Biochemist: The target is aspartyl/glutamyl-tRNA(Asn/Gln) amidotransferase subunit B from a Bacillota bacterium, possibly just one domain: MLSEGGNPKDIASKLGYALINDDSEIVKFVNEVLDANPQSIVDFKGGKDRAFGFLVGQVMKASHGKVNPALTSKILMEELKRR

The starting nanobody, numbered sequentially along the chain, is: QVQLVESGGGLVQAGGSLKVSCAASGRTRFIFLMAWFRQAPGKEREFVSGIDDDGSTHYADSVKGRFTISRDNTKNTVSLQMDSLKPEDTAVYYCAAAIFYDDDIELLLIYAYWGQGTQVTVSS

The two are predicted to dock like this:
């Protein structure tokens, strides 16, 4: 549940103002996460769709919530295909 | 890429009912949570209701007992039935979809995909 009464700029800052949308920076986070989680790559390629969401979450955590999650999902899929 | 398109907004009298719908298209197989948020003028966007891929439903306290979320899996459509509407329910209603979850990340940041919103206006 969202907290009411917080900083009125939080959503704008986190969703649209400060997000990293640079593909090259996101690719770096993605590959760091993939290098650290080889079993998740195996699980995803074996058809376990939840492994994809786990990997996106790890990229979001590594970037401290600053990467664009939709773009991250796209880049993660592309990088998974290369492996 | 996931695209979300809301429909069903409009003007309704207090005490009335309205149903809003959200159609998801594209790479929808990784969506595990779909939700409705709303934003009134001058206020922060707030969670209204959500539905997990296992069918579990969640509601903000302010709408419990009045709003019902449902999903049609054959069409990737999520609907919010809004009954007993009040003027304070007036807002733009946004559909959102999540492909990951992490307790340490603020709720609004876990939703990767957002619709453009549909206006709901409740007159007194």
């Amino acid at each position: 549940m969202l907290s009411e009464g917080g900083n009125p700029k939080d959503i704008a800052s986190k969703l649209g103002y400060a997000l990293i949308n640079d593909d090259s920076e996101i690719v770096k986070f993605v590959n760091e996460v993939l290098d650290a989680n080889p079993q998740s790559i195996v699980d995803f390629k074996g058809g376990k769709d939840r492994a994809f969401g786990f990997l996106v979450g790890q990229v979001m955590k590594a970037s401290h919530g600053k990467v664009n999650p939709a773009l991250t999902s796209k880049i993660l899929m592309e990088e998974l295909k290369r492996r | 890429q996931v695209q979300l398109v809301e429909s069903g907004g409009g003007l309704v009298q207090a005490g009335g009912s309205l149903k809003v719908s959200c159609a998801a298209s594209g790479r929808t197989r990784f969506i595990f949570l779909m939700a409705w948020f709303r934003q009134a003028p001058g206020k922060e966007r707030e969670f209204v209701s959500g539905i997990d891929d296992d069918g579990s439903t969640h509601y903000a306290d302010s709408v419990k007992g009045r709003f019902t979320i449902s999903r049609d899996n054959t069409k990737n459509t999520v609907s919010l039935q809004m009954d007993s509407l009040k003027p304070e329910d007036t807002a733009v209603y946004y559909c959102a979809a999540a492909i990951f979850y992490d307790d340490d990340i603020e709720l609004l940041l876990i939703y990767a995909y957002w619709g453009q919103g549909t206006q709901v206006t409740v007159s007194s």

Structural biologist: Every structure and change in binding here comes from prediction, not measurement.

Biochemist: Would the binder bind better or worse after Y113R?

Structural biologist: Tyr113, in CDR3, rests against target Ala70. Worse, the prediction says. The mutant has no reliable placement, so I can only infer that this small nonpolar spot prefers a ring to a charge.

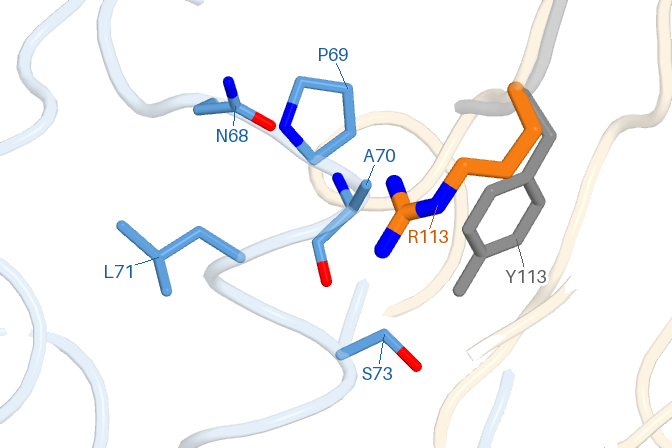
Y113R laid onto the earlier pose, with the old side chain gray, the new one orange and target residues, including Pro69 and Ala70, blue. In every panel, a dashed line is a polar contact in that particular model; a bond that most other predictions lack is treated as absent in the text.

Biochemist: I only have budget for mutants that improve binding. Does D102S qualify?

Structural biologist: Asp102, in CDR3, forms a salt bridge with target Lys61. It qualifies; predicted binding goes up, making this the running best. Serine has no stable partner, but the binder shifts, bringing its Phe100 onto target Pro69 and its Leu107 onto target Met60 while other contacts lapse. That repacking may outweigh the salt bridge.

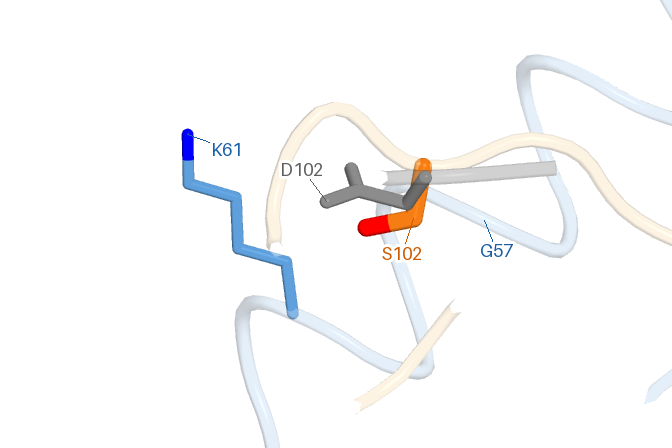
D102S beside target Gly57 and Lys61.

Biochemist: Before I put F32T on the order sheet, does it hurt binding?

Structural biologist: Phe32, in CDR1, has no lasting target contact in the running best. No, it's predicted to help, and it carries forward with D102S. Threonine also lacks a partner, but binder Ile110 now meets target Met60 and Pro69, so the benefit may be indirect.

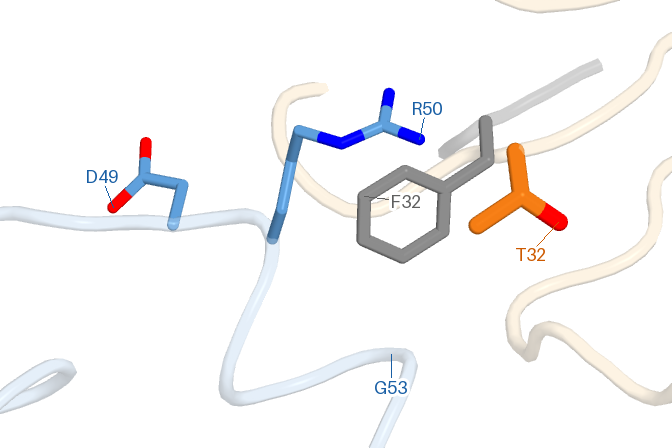
F32T near target Asp49, Arg50 and Gly53.

Biochemist: Is binding better or worse with I99Q?

Structural biologist: Ile99, in CDR3, lies against target Pro69. Worse than the running best, by prediction. Glutamine hydrogen-bonds to target Ser73, but the pose moves, putting binder Arg27 near the similarly charged target Lys81. The new bond probably cannot repay the lost packing and that repulsion.

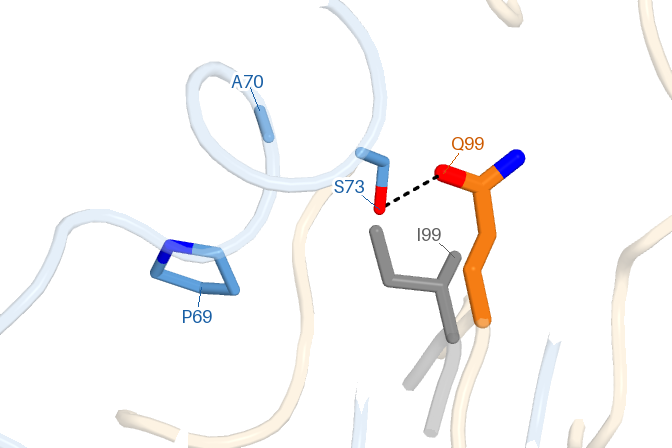
I99Q with target Pro69, Ala70 and Ser73.

Biochemist: Does S102D/L109K earn a place in my budget?

Structural biologist: In CDR3, Ser102 has no regular partner, while Leu109 touches target Gly5 and Ile11. It doesn't; computed binding is flat. The restored aspartate does not recover its salt bridge, and lysine only grazes target Pro69, so neither seems to add much.

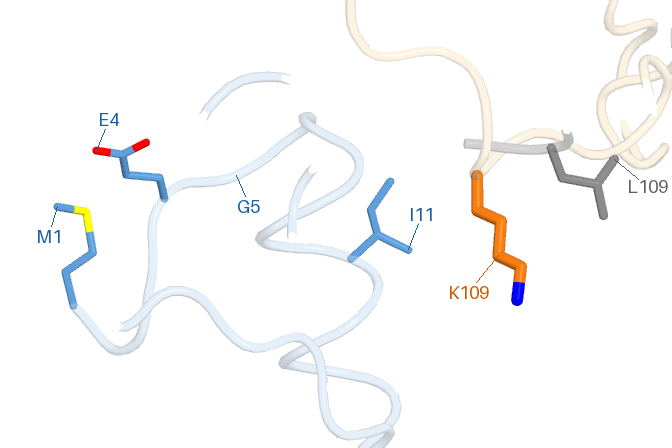
The L109K edit with target Met1, Glu4, Gly5 and Ile11.

Biochemist: Would I lose any binding by ordering I99V?

Structural biologist: This shortens binder Ile99 where it meets target Pro69. No, it should be essentially neutral, and the running best stands. Valine keeps that contact, plausibly because it is also branched and nonpolar.

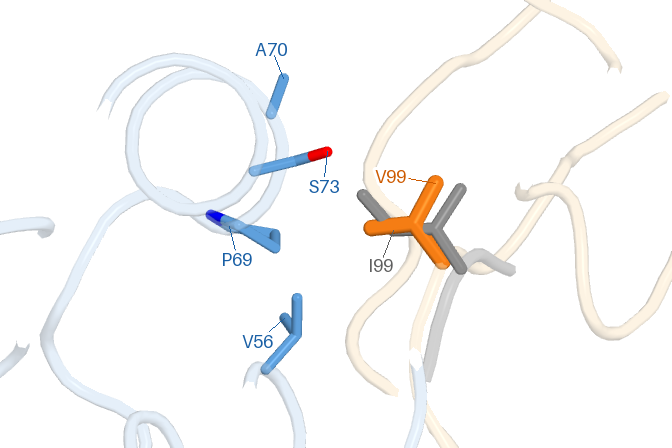
I99V among target Val56, Pro69, Ala70 and Ser73.

Biochemist: Would F100V bind better or worse?

Structural biologist: Phe100, in CDR3, covers target Val56, Gly57 and Met60. Far worse, as modelled. Valine holds only Val56 of those, and the binder shifts. Glycine leaves a shallow hollow on a helix, which a broad ring probably fills much better than a short side chain.

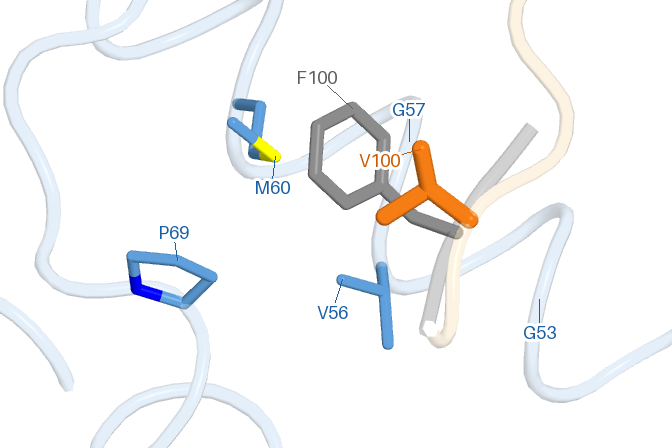
F100V facing target Val56, Gly57 and Met60.

Biochemist: Does F30W qualify as an improvement?

Structural biologist: Phe30, in CDR1, nestles among target Phe44, Asp49, Phe52 and Met77. It doesn't; predicted binding goes down. Tryptophan reaches the same residues, but the pose changes and binder Tyr101 loses its backbone hydrogen bond to target Gly53. The larger ring may fit only by displacing the binder.

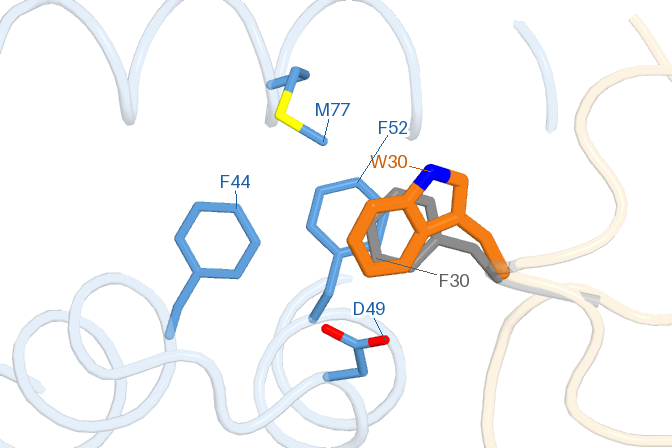
F30W among target Phe44, Asp49, Phe52 and Met77.

Biochemist: Before I order L107K, does it hurt?

Structural biologist: Leu107, in CDR3, leans on target Met60 and Lys61. No, expected binding is about the same. Lysine finds no lasting partner, while the binder moves and its Phe100 picks up target Pro69, which may compensate.

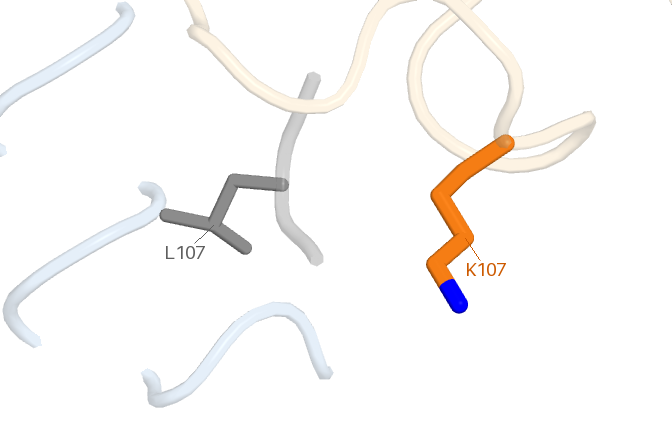
L107K, with the old binder laid onto the new pose and no target residue near enough to draw.

Biochemist: Better or worse with L109K alone?

Structural biologist: Binder Leu109 sits against target Gly5 and Ile11. Neither; predicted binding is similar, so the running best stays. In a shifted pose, lysine lies against target Tyr17, suggesting this part of the loop can exchange partners cheaply.

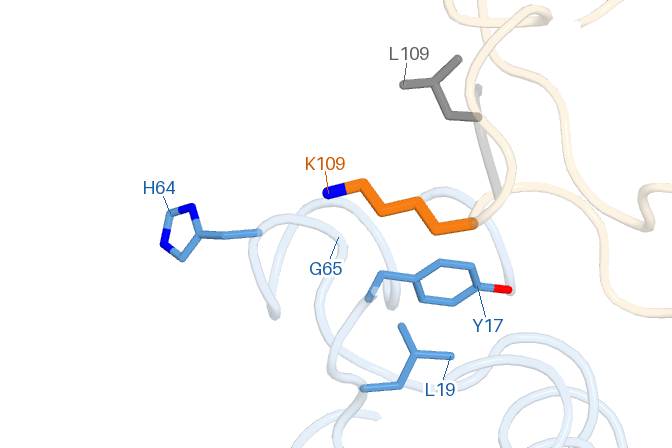
L109K near target Tyr17, Leu19 and His64, with the old binder laid onto the new pose.

Biochemist: Is Y111V worth paying for?

Structural biologist: Tyr111, in CDR3, has no persistent contact with the target. It isn't; predicted binding falls steeply. No dependable pose emerges, and the contacts don't explain the loss. Perhaps the ring supports the loop's shape.

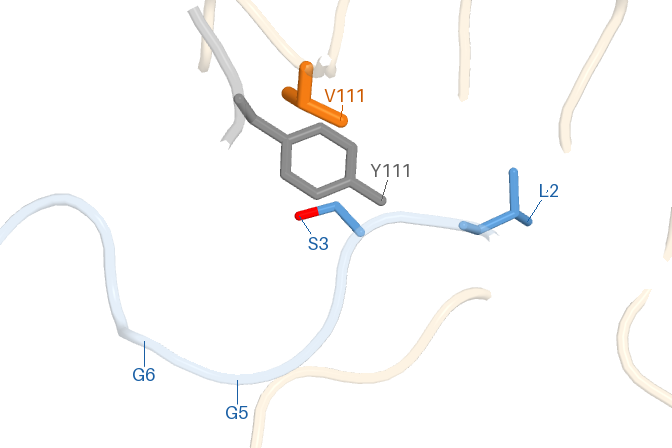
Y111V near target Leu2, Ser3, Gly5 and Gly6.

Biochemist: Does H58W do binding any harm?

Structural biologist: His58, in CDR2, touches target Leu2. No, it's computed to be essentially neutral, and it isn't kept. Tryptophan gives up that contact, while binder Asp54 gains a salt bridge with target Arg50, possibly an even trade.

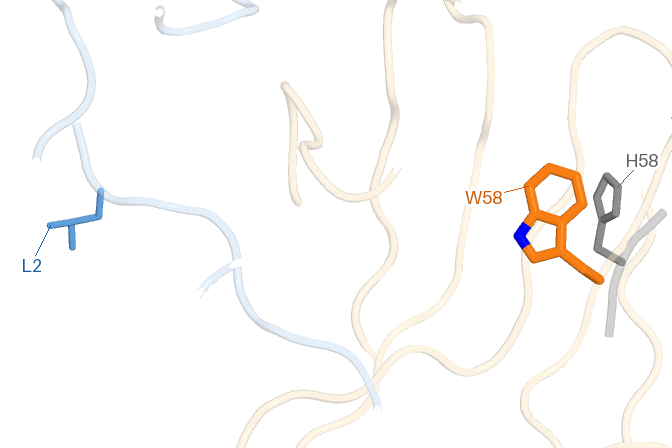
H58W beside target Leu2.

Biochemist: Would the binder do better or worse after F30S/I110V?

Structural biologist: Binder Phe30 occupies the target patch around Phe44 and Phe52, and Ile110, in CDR3, contacts target Met60, Gly65 and Pro69. Much worse, the prediction says, with no trustworthy pose. I suspect the missing aromatic ring, but this mutant cannot separate the two edits.

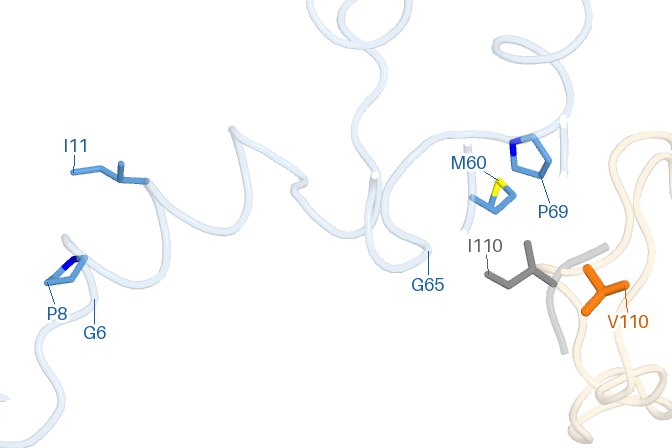
The I110V edit with target residues including Met60, Gly65 and Pro69.

Biochemist: Does R27W make the budget?

Structural biologist: Arg27, in CDR1, hydrogen-bonds to target Ser73. It doesn't; modelled binding drops sharply. Tryptophan spreads over target Phe52, Ser73, Lys74 and Met77, but the binder moves and its Leu107 leaves target Met60 and Lys61. A flexible polar side chain may suit this spot better than a rigid, bulky one.

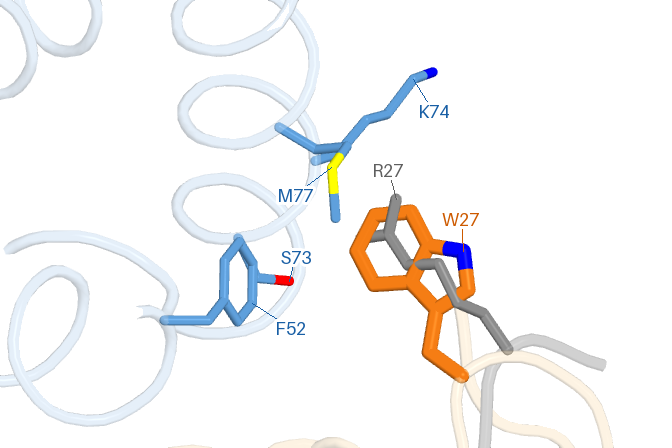
R27W against target Phe52, Ser73, Lys74 and Met77.

Biochemist: Before Y111I goes on the order sheet, does it hurt binding?

Structural biologist: This is binder Tyr111 again, with no stable target partner. Yes, predicted binding suffers badly, and the placement is uncertain. Isoleucine fares like valine, so nonpolar character alone seems insufficient. The loop may need tyrosine, or may dislike branching close to its backbone.

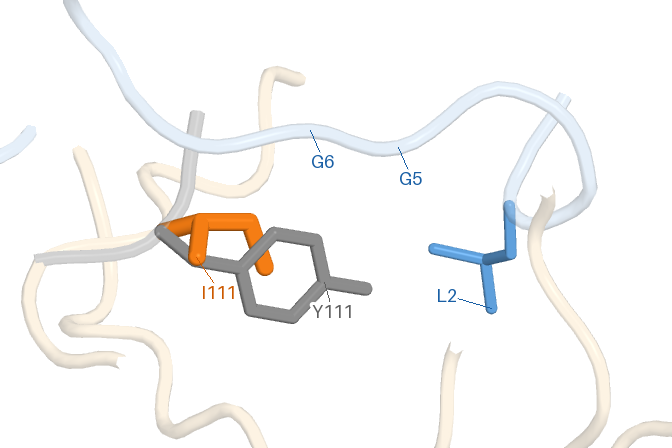
Y111I laid onto the earlier pose, near target Leu2, Gly5 and Gly6.

Biochemist: Is Y101L/I110L better or worse?

Structural biologist: Tyr101, in CDR3, packs against and hydrogen-bonds with target Arg50 and Gly53, the latter backbone to backbone. Binder Ile110 meets target Met60, Gly65 and Pro69. Far worse, by prediction. In the shifted binder, Leu101 only brushes the target and Leu110 has no firm contact. Losing tyrosine's ring and hydroxyl could explain it, though neither edit is isolated.

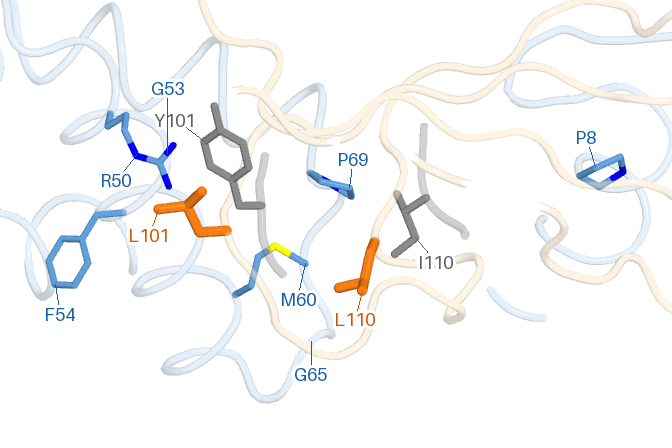
Y101L/I110L with target residues including Arg50, Gly53, Met60 and Pro69.

Biochemist: Can I justify spending on F30L?

Structural biologist: Binder Phe30 touches target Phe44, Asp49, Phe52 and Met77. No; expected binding goes far down. Leucine retains only Phe52 of those, and the pose slips. With tryptophan also worse, this patch appears matched to phenylalanine's size and flat shape.

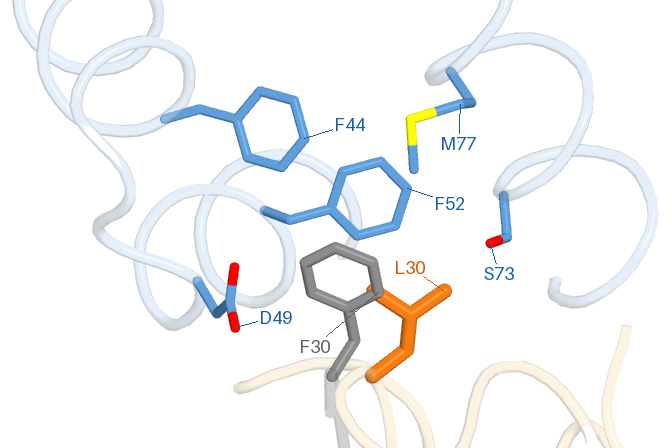
F30L among target Phe44, Asp49, Phe52 and Met77.

Biochemist: Would ordering I99V/L109K cost me binding?

Structural biologist: Binder Ile99 rests on target Pro69, and binder Leu109 on target Gly5 and Ile11. No, the pair is predicted to help and becomes the running best. Both new side chains only skim the target, while a shift brings binder Phe100 onto target Pro69. Each edit alone is neutral, so the gain seems to need both. That Phe100 contact also appears in mutants that don't improve, so it isn't a full explanation.

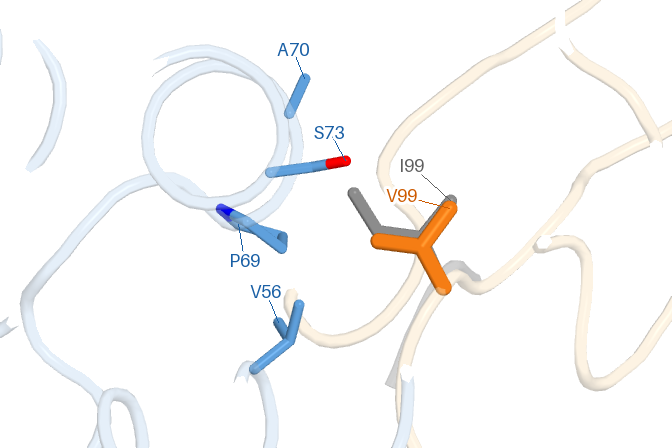
The I99V edit with target Val56, Pro69, Ala70 and Ser73.

Biochemist: Would that binder bind better or worse after A112W?

Structural biologist: Ala112, in CDR3, tucks against target Pro69 and Ala70. Far worse, as computed. Tryptophan finds no stable contact, the pose moves, and binder Tyr113 loses target Ala70. There is probably too little room for so large a ring.

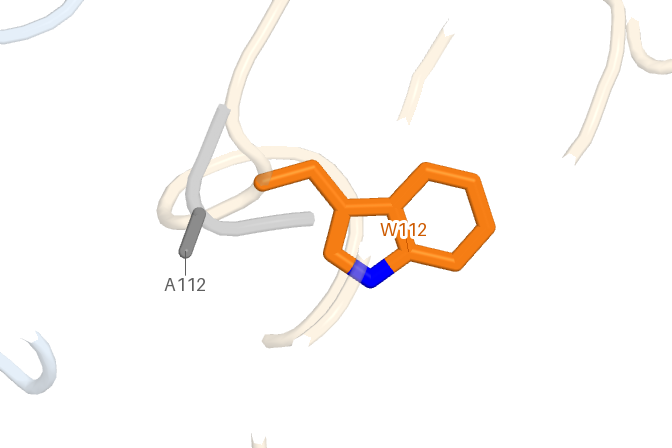
A112W, with the old binder laid onto the new pose and no target residue near enough to draw.

Biochemist: Which design is best overall?

Structural biologist: The one carrying F32T/I99V/D102S/L109K, which has a confidently modelled interface and is predicted to bind far better than the start: QVQLVESGGGLVQAGGSLKVSCAASGRTRFITLMAWFRQAPGKEREFVSGIDDDGSTHYADSVKGRFTISRDNTKNTVSLQMDSLKPEDTAVYYCAAAVFYSDDIELLKIYAYWGQGTQVTVSS

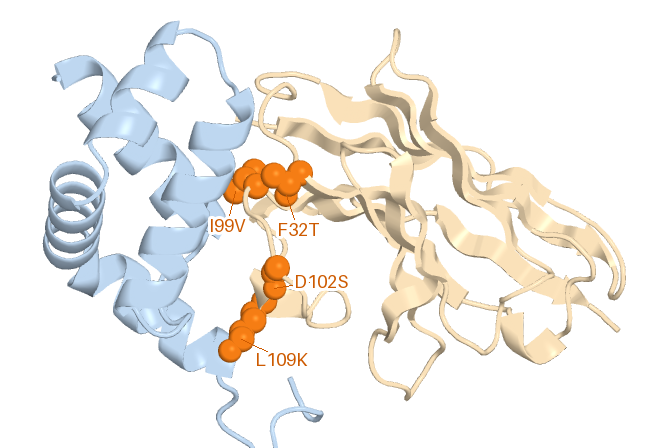
The whole final complex, with the target pale blue, the binder pale orange and side chains that differ from the start as orange spheres.

Biochemist: What does this target want from a binder?

Structural biologist: The predictions favor two phenylalanines against its helices: binder Phe30 among target Phe44, Asp49, Phe52 and Met77, and binder Phe100 across target Val56, Gly57, Met60 and Pro69. Polar contacts accompany them. Binder Arg29 pairs with target Asp49, while binder Asp53 and Tyr101 engage target Arg50. At target Pro69 and Ala70, the preference is for the binder's small Ala112, with Tyr113 alongside.

Elsewhere on the binder, they favor keeping Arg27, which ends up against target Met77, and Tyr111, despite its lack of a stable contact. Small polar residues suit positions 32 and 102, and Val99 helps together with Lys109. They argue against resizing Phe30, shrinking Phe100, putting tryptophan at 27 or 112, and placing glutamine at 99 or arginine at 113.